Side-chain swaps in an antibody against a Vibrio GIY-YIG domain protein

The target is a GIY-YIG domain-containing protein from Vibrio.

Target sequence: MEYDFEGLYFGDWKPWSSLSNSWKHQDIPQQFGIYGVYLLATFDSEEKVKPFAPENMPSDIIYIGMSSHIDRRLSSSHKAIKRYRKISGDRALEKLWVIKADSKWNNSKDKVEGQAYVAYWERLLLLNYVRAYKTFPLLNSQ

Starting antibody Fv, with heavy chain (HC) and light chain (LC) each numbered sequentially: VH: EVKLVESGGDLVKPGGSLKLSCAASGFTFSDSRMSWVRQTPDKRLEWVATIIDEDDETYYPDSVKGRFTISRDNAKNTLYLQIDSLKSEDTAIYFCARRDTKSDESYWGQGTSVTVSS VL: DIVMTQSPATLSVTPGDRVSLSCRASQTIAIFLHWYQQKSHESPRLLIKFASTLDSGIPSRFSGSGSGSDFTLSINSVEPEDVGVYYCQNAFGGRITFGGGTKLEIK

Here is the predicted structure of the unmutated complex.
């Protein structure tokens, strides 16, 4: 039971501009979760993309959030994307990369417990980032 | 094609007020991020105000907050900086700067000189 | 506000030298770092945007690197026209703070 904290399936970095409404998680079983976490980062080019691990996150991450529709693309009207465009300009979207993480609990009949695990993981990722860099990600600063 | 021309710099006494203008042409003014940046006599660049987008969201450093007010008139394509309670530390060349949100190109005017002296 | 710290304050070089200018932010600013060049009696000119992307028309001898809080501007082979002051700028959001500058001189 305590073992289930590790129930996120992290995908790979993908350019935000290349995502579609039916984005597929090829490293995750064919079931798309409803709840999950996503991370936004900025990389100048594909060659500059840094590896991601929950315990060793690159400083280039600018937002960590939950989604109730992790199987959908983050639209240009999404709160975080809209804020990023406003403060960084339209060309900055070309530098934006996304990791989505699906919850293994989305296959569970207990949606409330699944939501709680995703919320816990989101906060754990934020904590790990703050421990590494002594500040929240740029778009998470309240 | 893009042109920014500052005006309104003057010699003023401490405690006075001054309003700077920046006349703009060659771009869509209402969609722009615009800033005032000053260069002090020691050649340091100091950002003093930003206005972003149609929402006119404004930002100021603590050193000028409450004394400086950035605004714009989209009908006249003009950016303004109201400077109140002038201090000797406000002596500088004031530049109007624009970053194009679509191309990320940066444009600066030639500056207007403000001197605060007793 | 995010403090931008540049070093060295002055850099004296011979044409053809490879040089590096340092900029450090007081907290991570990801890739949101711009570099400007200012020549005597001119307004600042954008050189590098988003830490490493050259602005249009900038010679390829200029390059930028870094992300997070530590950034470098490099000039592969300095030319006499490169004399001036170089500023880094936090480019995230509306609070666009500047470093103190590095003056580049020819010996």
């Amino acid at each position: 039971m305590e073992y289930d904290f590790e129930g996120l399936y992290f995908g790979d970095w993908k350019p935000w501009s290349s995502l579609s409404n039916s984005w597929k998680h090829q490293d995750i079983p064919q079931q798309f979760g409803i709840y999950g976490v996503y991370l936004l980062a900025t990389f100048d080019s594909e060659e500059k993309v840094k590896p991601f691990a929950p315990e060793n996150m690159p400083s280039d991450i600018i937002y960590i959030g939950m989604s109730s529709h992790i199987d959908r693309r983050l639209s240009s009207s999404h709160k975080a994307i809209k804020r990023y465009r406003k403060i960084s300009g339209d060309r900055a979207l070309e530098k934006l990369w996304v990791i989505k993480a699906d919850s293994k609990w989305n296959n569970s009949k207990d949606k409330v417990e699944g939501q709680a695990y995703v919320a816990y993981w989101e906060r754990l990722l934020l904590l790990n980032y703050v421990r590494a860099y002594k500040t929240f990600p740029l778009l998470n600063s309240q | 094609e893009v042109k920014l021309v500052e005006s309104g710099g003057d010699l003023v006494k401490p405690g006075g007020s001054l309003k700077l203008s920046c006349a703009a042409s060659g771009f869509t003014f209402s969609d722009s991020r615009m800033s005032w940046v000053r260069q002090t006599p020691d050649k340091r660049l100091e950002w003093v105000a930003t206005i972003i987008d149609e929402d006119d969201e404004t930002y100021y450093p603590d050193s000028v907050k409450g004394r400086f007010t950035i605004s714009r008139d989209n009908a006249k394509n003009t950016l303004y900086l109201q400077i109140d309670s002038l201090k000797s530390e406000d002596t500088a060349i004031y530049f109007c700067a624009r970053r194009d949100t679509k191309s990320d190109e940066s444009y600066w005017g030639q500056g207007t000189s403000v001197t605060v002296s007793s | 506000d995010i403090v931008m710290t540049q070093s060295p304050a002055t850099l004296s070089v011979t044409p053809g030298d490879r040089v590096s200018l340092s900029c450090r932010a007081s907290q991570t600013i990801a890739i949101f770092l711009h570099w400007y060049q200012q020549k005597s009696h001119e307004s600042p000119r954008l050189l590098i945007k988003f830490a490493s992307t050259l602005d249009s028309g900038i010679p390829s001898r200029f390059s930028g690197s870094g992300s997070g809080s530590d950034f470098t501007l490099s000039i592969n082979s300095v030319e006499p026209e490169d004399v001036g002051v170089y500023y880094c700028q936090n480019a995230f959001g509306g609070r666009i703070t500047f470093g103190g500058g590095t003056k580049l001189e020819i010996k």

All structures and outcomes described here are model predictions, and none has been checked by experiment.

1. The first candidate is HC Y59N + LC F50L. HC Y59, in CDR-H2, hydrogen-bonds to target R83, while LC F50, in CDR-L2, rests against target A92 and K95. With these swaps applied, predicted binding is greatly reduced, and the starting design remains the parent sequence. The model finds no reliable placement for the antibody. Asparagine may be too short to reach R83, and leucine lacks the flat face of a ring, but either loss could be responsible.

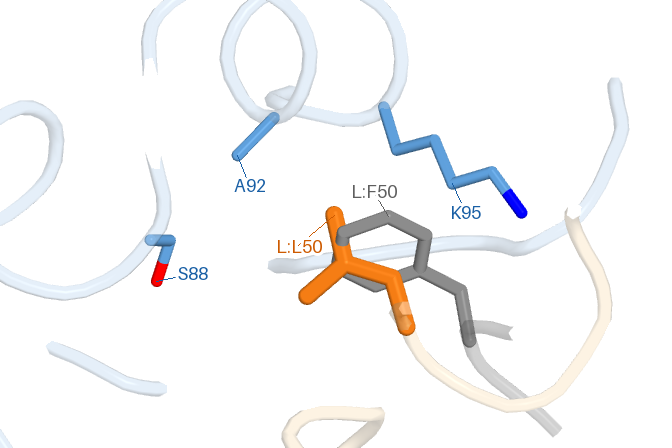
LC F50L near target S88, A92 and K95, with the old side chain in gray, the new one in orange and target residues in blue. The close-ups each come from a single predicted structure, whose polar contacts are dashed; a bond that most other predictions lack is treated as absent in the text.

2. Next comes LC F50D + LC G93W. LC F50 covers target A92 and K95, and LC G93, in CDR-L3, grazes target I87. This binder is predicted to be a much weaker hit than the parent sequence and is dropped. Its position on the target is uncertain. Aspartate might in principle pair with K95, but it gives up the ring's nonpolar surface, and tryptophan may not fit in the space left by a glycine.

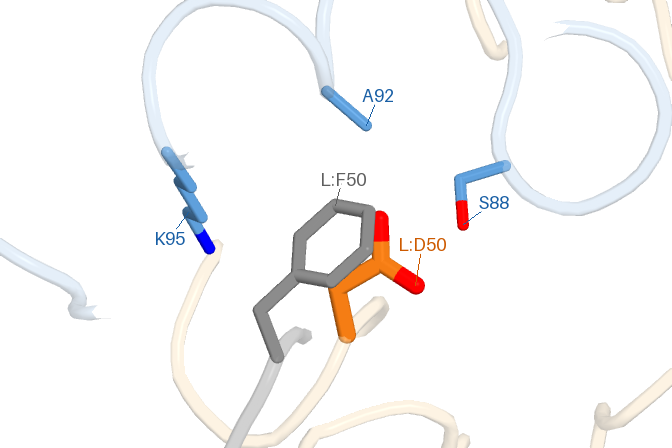
LC F50D with target S88, A92 and K95.

3. The candidate HC S103T + LC A30P alters two light contacts. HC S103, in CDR-H3, brushes target R91, and LC A30, in CDR-L1, skims target T42, D60, I62 and L138. Computed ranking places it far below the parent sequence, which is kept. No dependable complex emerges, and such faint contacts do not explain why. Proline restricts the backbone and removes an amide hydrogen, so it may distort CDR-L1.

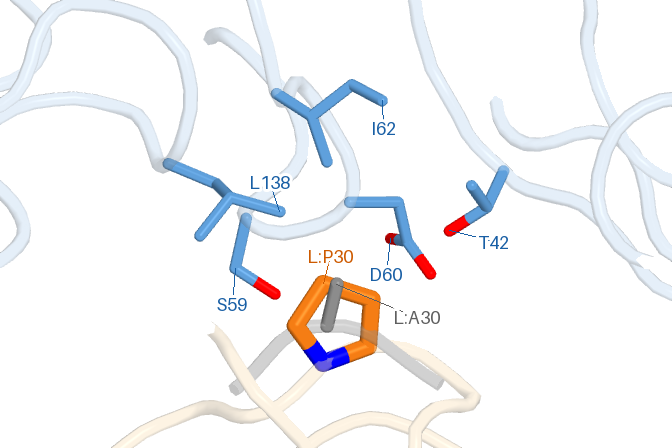
LC A30P among target T42, S59, D60, I62 and L138.

4. In HC S103T + LC A51I, the serine beside target R91 changes again, along with a CDR-L2 alanine that has no consistent target contact. With both applied, binding is predicted to be enhanced, and this candidate becomes the parent sequence. HC T103 still only brushes R91, and LC I51 just reaches target D44. Meanwhile LC F32 leaves target T42, and hydrogen bonds disappear from LC T53 to target K95 and from LC S67 to target K50. The contacts do not account for the gain. Since the threonine is tolerated here, LC A30P is the likelier problem in candidate 3.

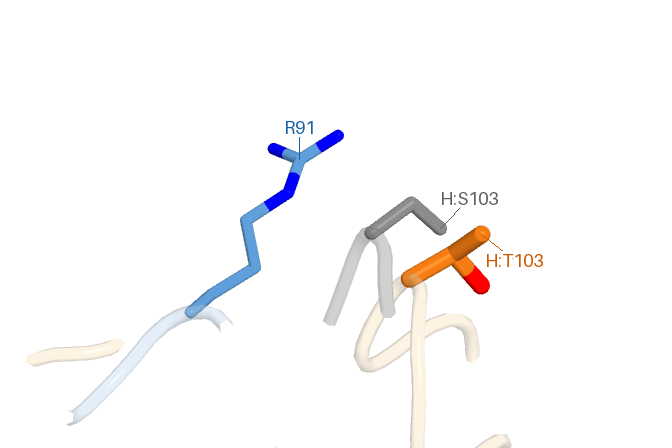
HC S103T beside target R91.

5. The pair LC I31S + LC F92V replaces two hydrophobic residues. LC I31, in CDR-L1, lies against target T42, F43 and K95, and LC F92, in CDR-L3, against target I87, L138 and L139. The prediction is a much weaker hit, so the parent sequence stands. The model cannot settle on a binding mode. Both swaps shrink a side chain and probably leave nonpolar target surface uncovered, though their effects cannot be separated.

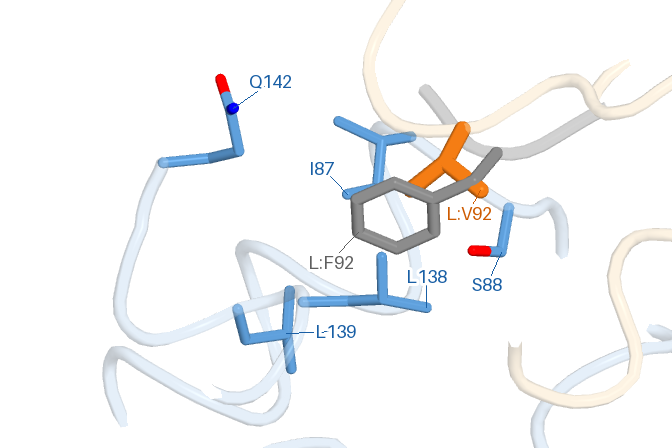
LC F92V overlaid on the parent's pose, with target I87, S88, L138, L139 and Q142.

6. This candidate is HC D104N + LC S52R. HC D104, in CDR-H3, sits against target R91, and LC S52, in CDR-L2, hydrogen-bonds to target D44. Modelling puts it far below the parent sequence, and neither swap is retained. There is no trustworthy pose to inspect. Arginine could complement D44 in charge, but it may be too long for a gap that serine already spans. The pair also adds positive charge near the basic R91 and K95 of the target.

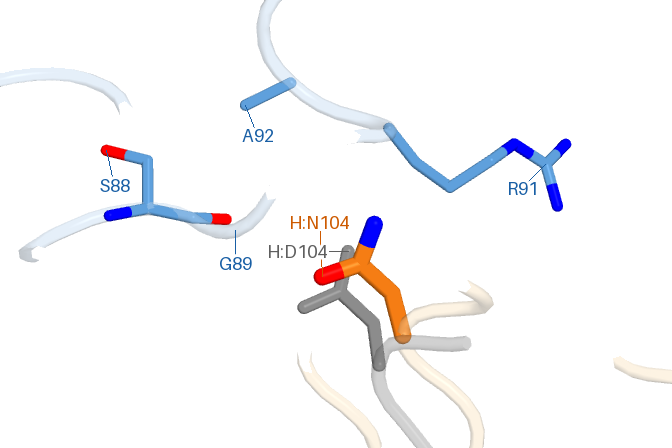
HC D104N with target S88, G89, R91 and A92.

7. The swaps HC E57S + LC G93K involve a CDR-H2 glutamate that forms salt bridges with target R83 and K86, and the CDR-L3 glycine at the edge of target I87. Once they are applied, binding is expected to fall sharply, and the parent sequence is unchanged. The antibody has no well-defined placement. Serine cannot make those salt bridges, and lysine brings bulk and another positive charge toward an already basic surface. Either could contribute.

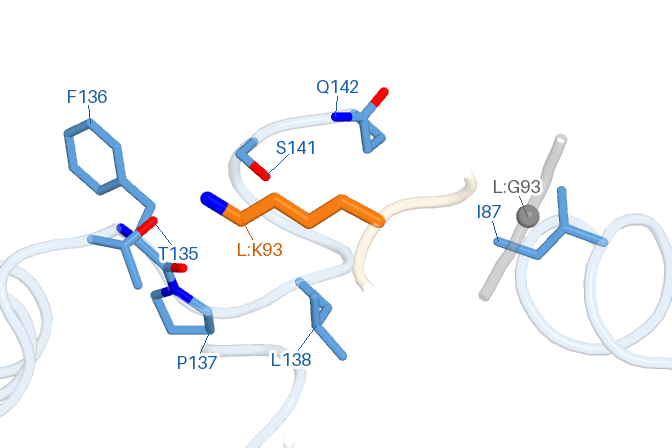
LC G93K overlaid on the parent's pose, with target I87, T135, F136, P137, L138, S141 and Q142.

8. Two CDR-L1 neighbors change in LC T28F + LC I29V. LC T28 leans on target S59, and LC I29 makes glancing contact with target L138. This binder is a far weaker predicted hit than the parent sequence and is set aside. The modelled complex is unreliable. Phenylalanine may crowd a site suited to a small polar residue, while valine could loosen the packing that supports the loop.

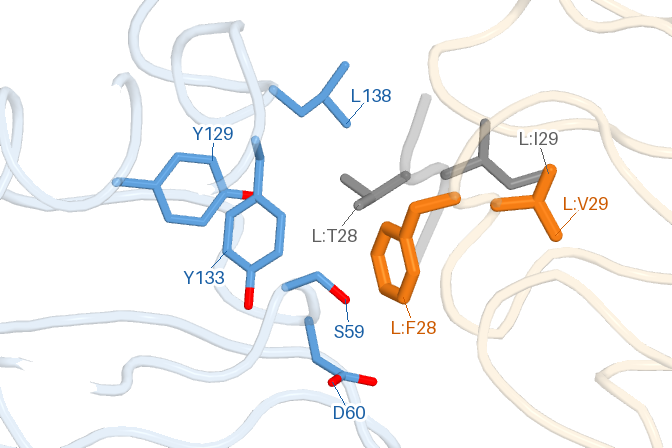
LC T28F + LC I29V with target S59, D60, Y129, Y133 and L138.

9. The candidate LC I29V + LC F50N trims the isoleucine near target L138 and replaces the ring over target A92 and K95. Its computed rank is far below that of the parent sequence, which stays. Again no pose is convincing. Leucine, aspartate and asparagine at LC position 50 have now all accompanied large drops, suggesting that the ring matters. Each came with a second swap, however, and LC I29V has itself appeared in two poor candidates.

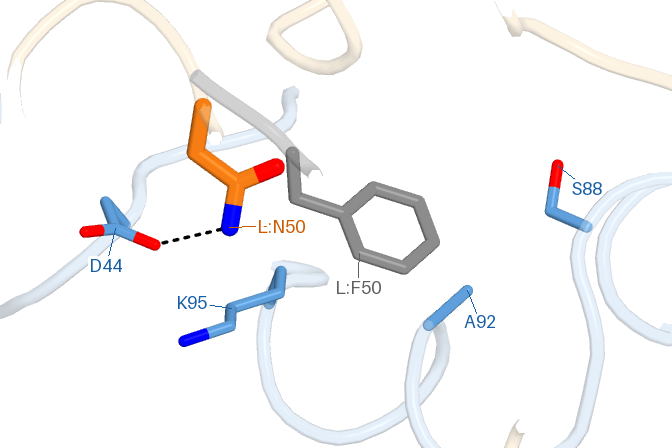
LC F50N with target D44, S88, A92 and K95.

10. In LC I31Y + LC G93L, larger side chains replace the isoleucine against target T42, F43 and K95 and the glycine near target I87. With these in place, predicted binding is much reduced, so the parent sequence is retained. The model leaves the docking unresolved. LC position 31 may need a close fit that neither serine nor tyrosine provides. Alternatively, LC position 93 may need glycine's small size or flexibility, since all three replacements there belong to poorly ranked pairs.

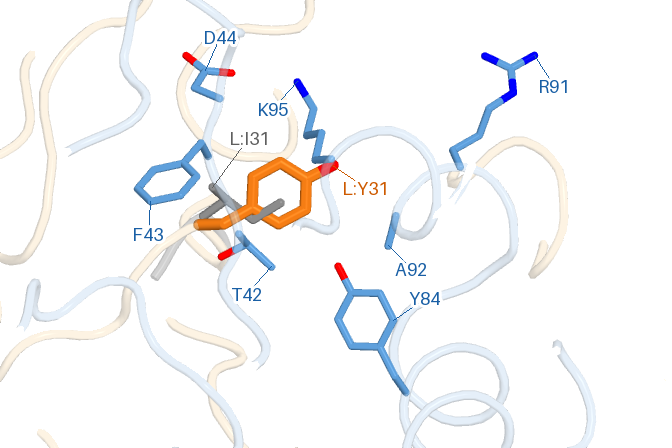
LC I31Y overlaid on the parent's pose, with target T42, F43, D44, Y84, R91, A92 and K95.

11. The next candidate is HC R33H + HC D53W. HC R33, in CDR-H1, hydrogen-bonds to the backbone of target I87, and HC D53, in CDR-H2, lightly contacts target K86. This binder is predicted to be a stronger hit and takes over as the parent sequence. HC H33 preserves the bond to I87, while HC W53 lies against target R85 and hydrogen-bonds to the K86 backbone. HC E54 gains a salt bridge with R85, and HC T101 gains contact with target G89 and a backbone hydrogen bond to target R91. In exchange, LC F32, F50 and S52 lose their contacts with target S88, A92 and D44, respectively. The benefit may come from a closer heavy-chain fit, with mostly neutral histidine also easing charge repulsion, but neither swap can be credited alone.

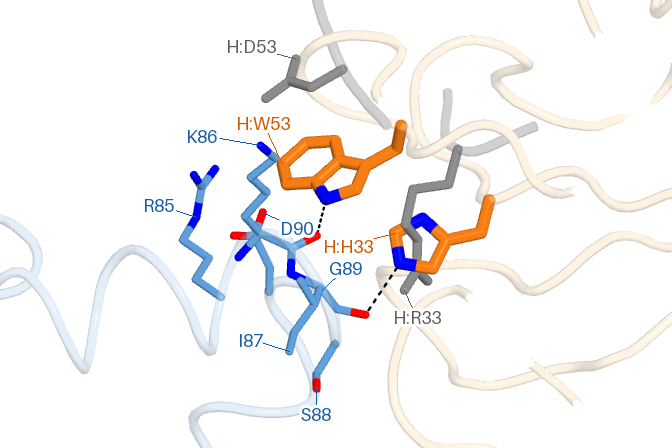
HC R33H + HC D53W along target R85, K86, I87, S88, G89 and D90.

12. The pair HC D104G + LC T53E removes one acidic side chain and adds another. HC D104 now only skims target S88, R91 and K95, while LC T53, in CDR-L2, hydrogen-bonds to target D44 and K48. The calculation places this candidate above the parent sequence, and both swaps are carried forward. LC E53 forms salt bridges with R91 and K95, and HC G104 stays in faint contact with R91. LC F50 settles against target R91 and A92, and LC I31 against D44. Contacts are lost from LC A30 to target D60, LC F32 to target T42 and LC S52 to K48. Glutamate plausibly puts negative charge where both basic residues can reach it, and glycine may make room. The HC aspartate is dispensable in this setting, which casts more suspicion on LC S52R in candidate 6.

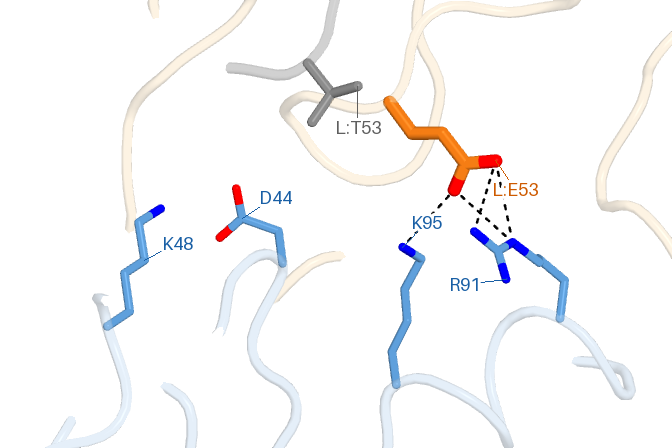
LC T53E with target D44, K48, R91 and K95.

13. The candidate HC W53D + HC E54D restores one aspartate and shortens its neighbor. HC W53 contacts target R85 and the K86 backbone, and HC E54 now rests on K86. With these swaps applied, predicted binding is roughly maintained, and the parent sequence is kept. HC D53 lies against K86 and forms a salt bridge with it, whereas HC D54 has no lasting target contact. HC H33 still touches target I87 but loses its hydrogen bond. The new charge pair may offset these losses, so tryptophan does not appear essential.

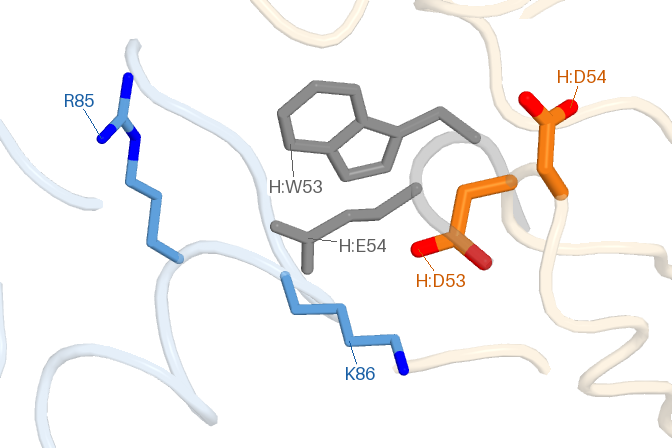
HC W53D + HC E54D beside target R85 and K86.

14. The swaps LC I31F + LC F32L move an aromatic ring one place along CDR-L1. LC I31 contacts target T42, F43, D44 and K95, and LC F32 contacts target Y84, S88 and L138. The result is predicted to be a much weaker hit than the parent sequence and is not adopted. The antibody shifts, leaving LC F31 against target A92 and K95 and LC L32 against S88 alone. LC S67 gains a hydrogen bond to target K48, but three others break: HC H33 to target I87, HC W53 to target K86 and LC T28 to target Y129. Shape seems to matter here beyond hydrophobicity, with a local misfit apparently disturbing both chains.

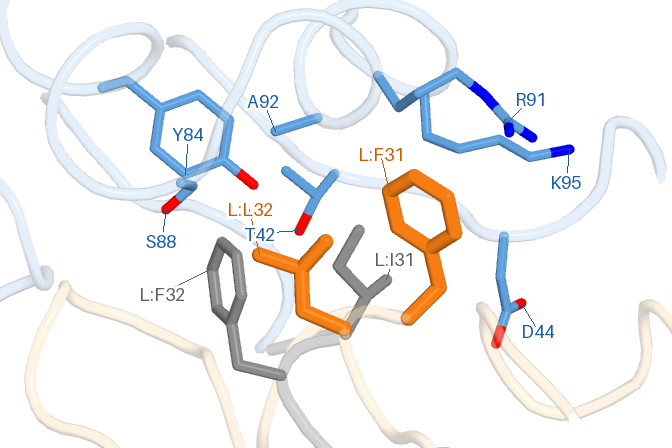
LC I31F + LC F32L with target T42, D44, Y84, S88, R91, A92 and K95.

The best design overall is candidate 12, which carries HC R33H + HC D53W + HC S103T + HC D104G + LC A51I + LC T53E. It is predicted to bind far better than the starting design, and its interface is modelled with confidence.

Final sequence: VH: EVKLVESGGDLVKPGGSLKLSCAASGFTFSDSHMSWVRQTPDKRLEWVATIIWEDDETYYPDSVKGRFTISRDNAKNTLYLQIDSLKSEDTAIYFCARRDTKTGESYWGQGTSVTVSS VL: DIVMTQSPATLSVTPGDRVSLSCRASQTIAIFLHWYQQKSHESPRLLIKFISELDSGIPSRFSGSGSGSDFTLSINSVEPEDVGVYYCQNAFGGRITFGGGTKLEIK

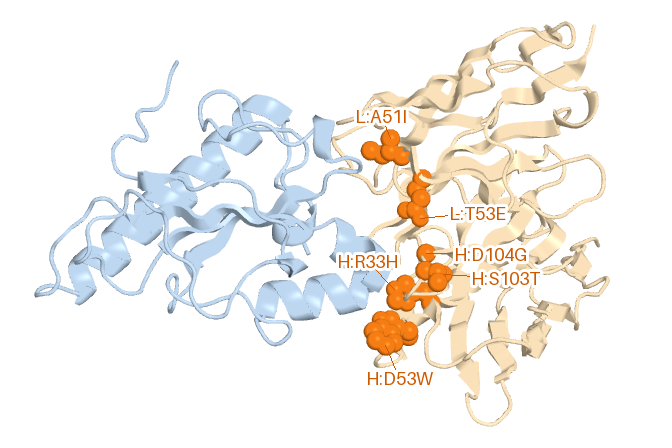
The whole final complex, with the target in pale blue, the antibody in pale orange and side chains that differ from the start as orange spheres.

Against this target, the predictions favor acidic side chains placed within reach of its basic residues: HC D55 and E57 for target K86, and LC E53 for target R91 and K95. HC position 53 accommodates either tryptophan against target R85 or aspartate paired with K86. Hydrogen bonds complete the polar contacts, from HC H33 to the target I87 backbone, HC T101 to the target D90 and R91 backbone, LC S52 to target D44 and LC T28 to target Y129.

The predictions also favor well-fitted hydrophobic residues on the light chain. These are isoleucine at LC 31 against target T42, F43, D44 and K95, and phenylalanines at LC 32 against target Y84, S88 and L138, at LC 50 against target R91, A92 and K95, and at LC 92 against target I87, L138 and L139. They argue against shrinking these rings, resizing LC I31, putting proline at LC 30, enlarging LC T28, S52 or G93, or removing the charge of HC E57. Because every swap was tried with a partner, each caution about a single position remains an inference.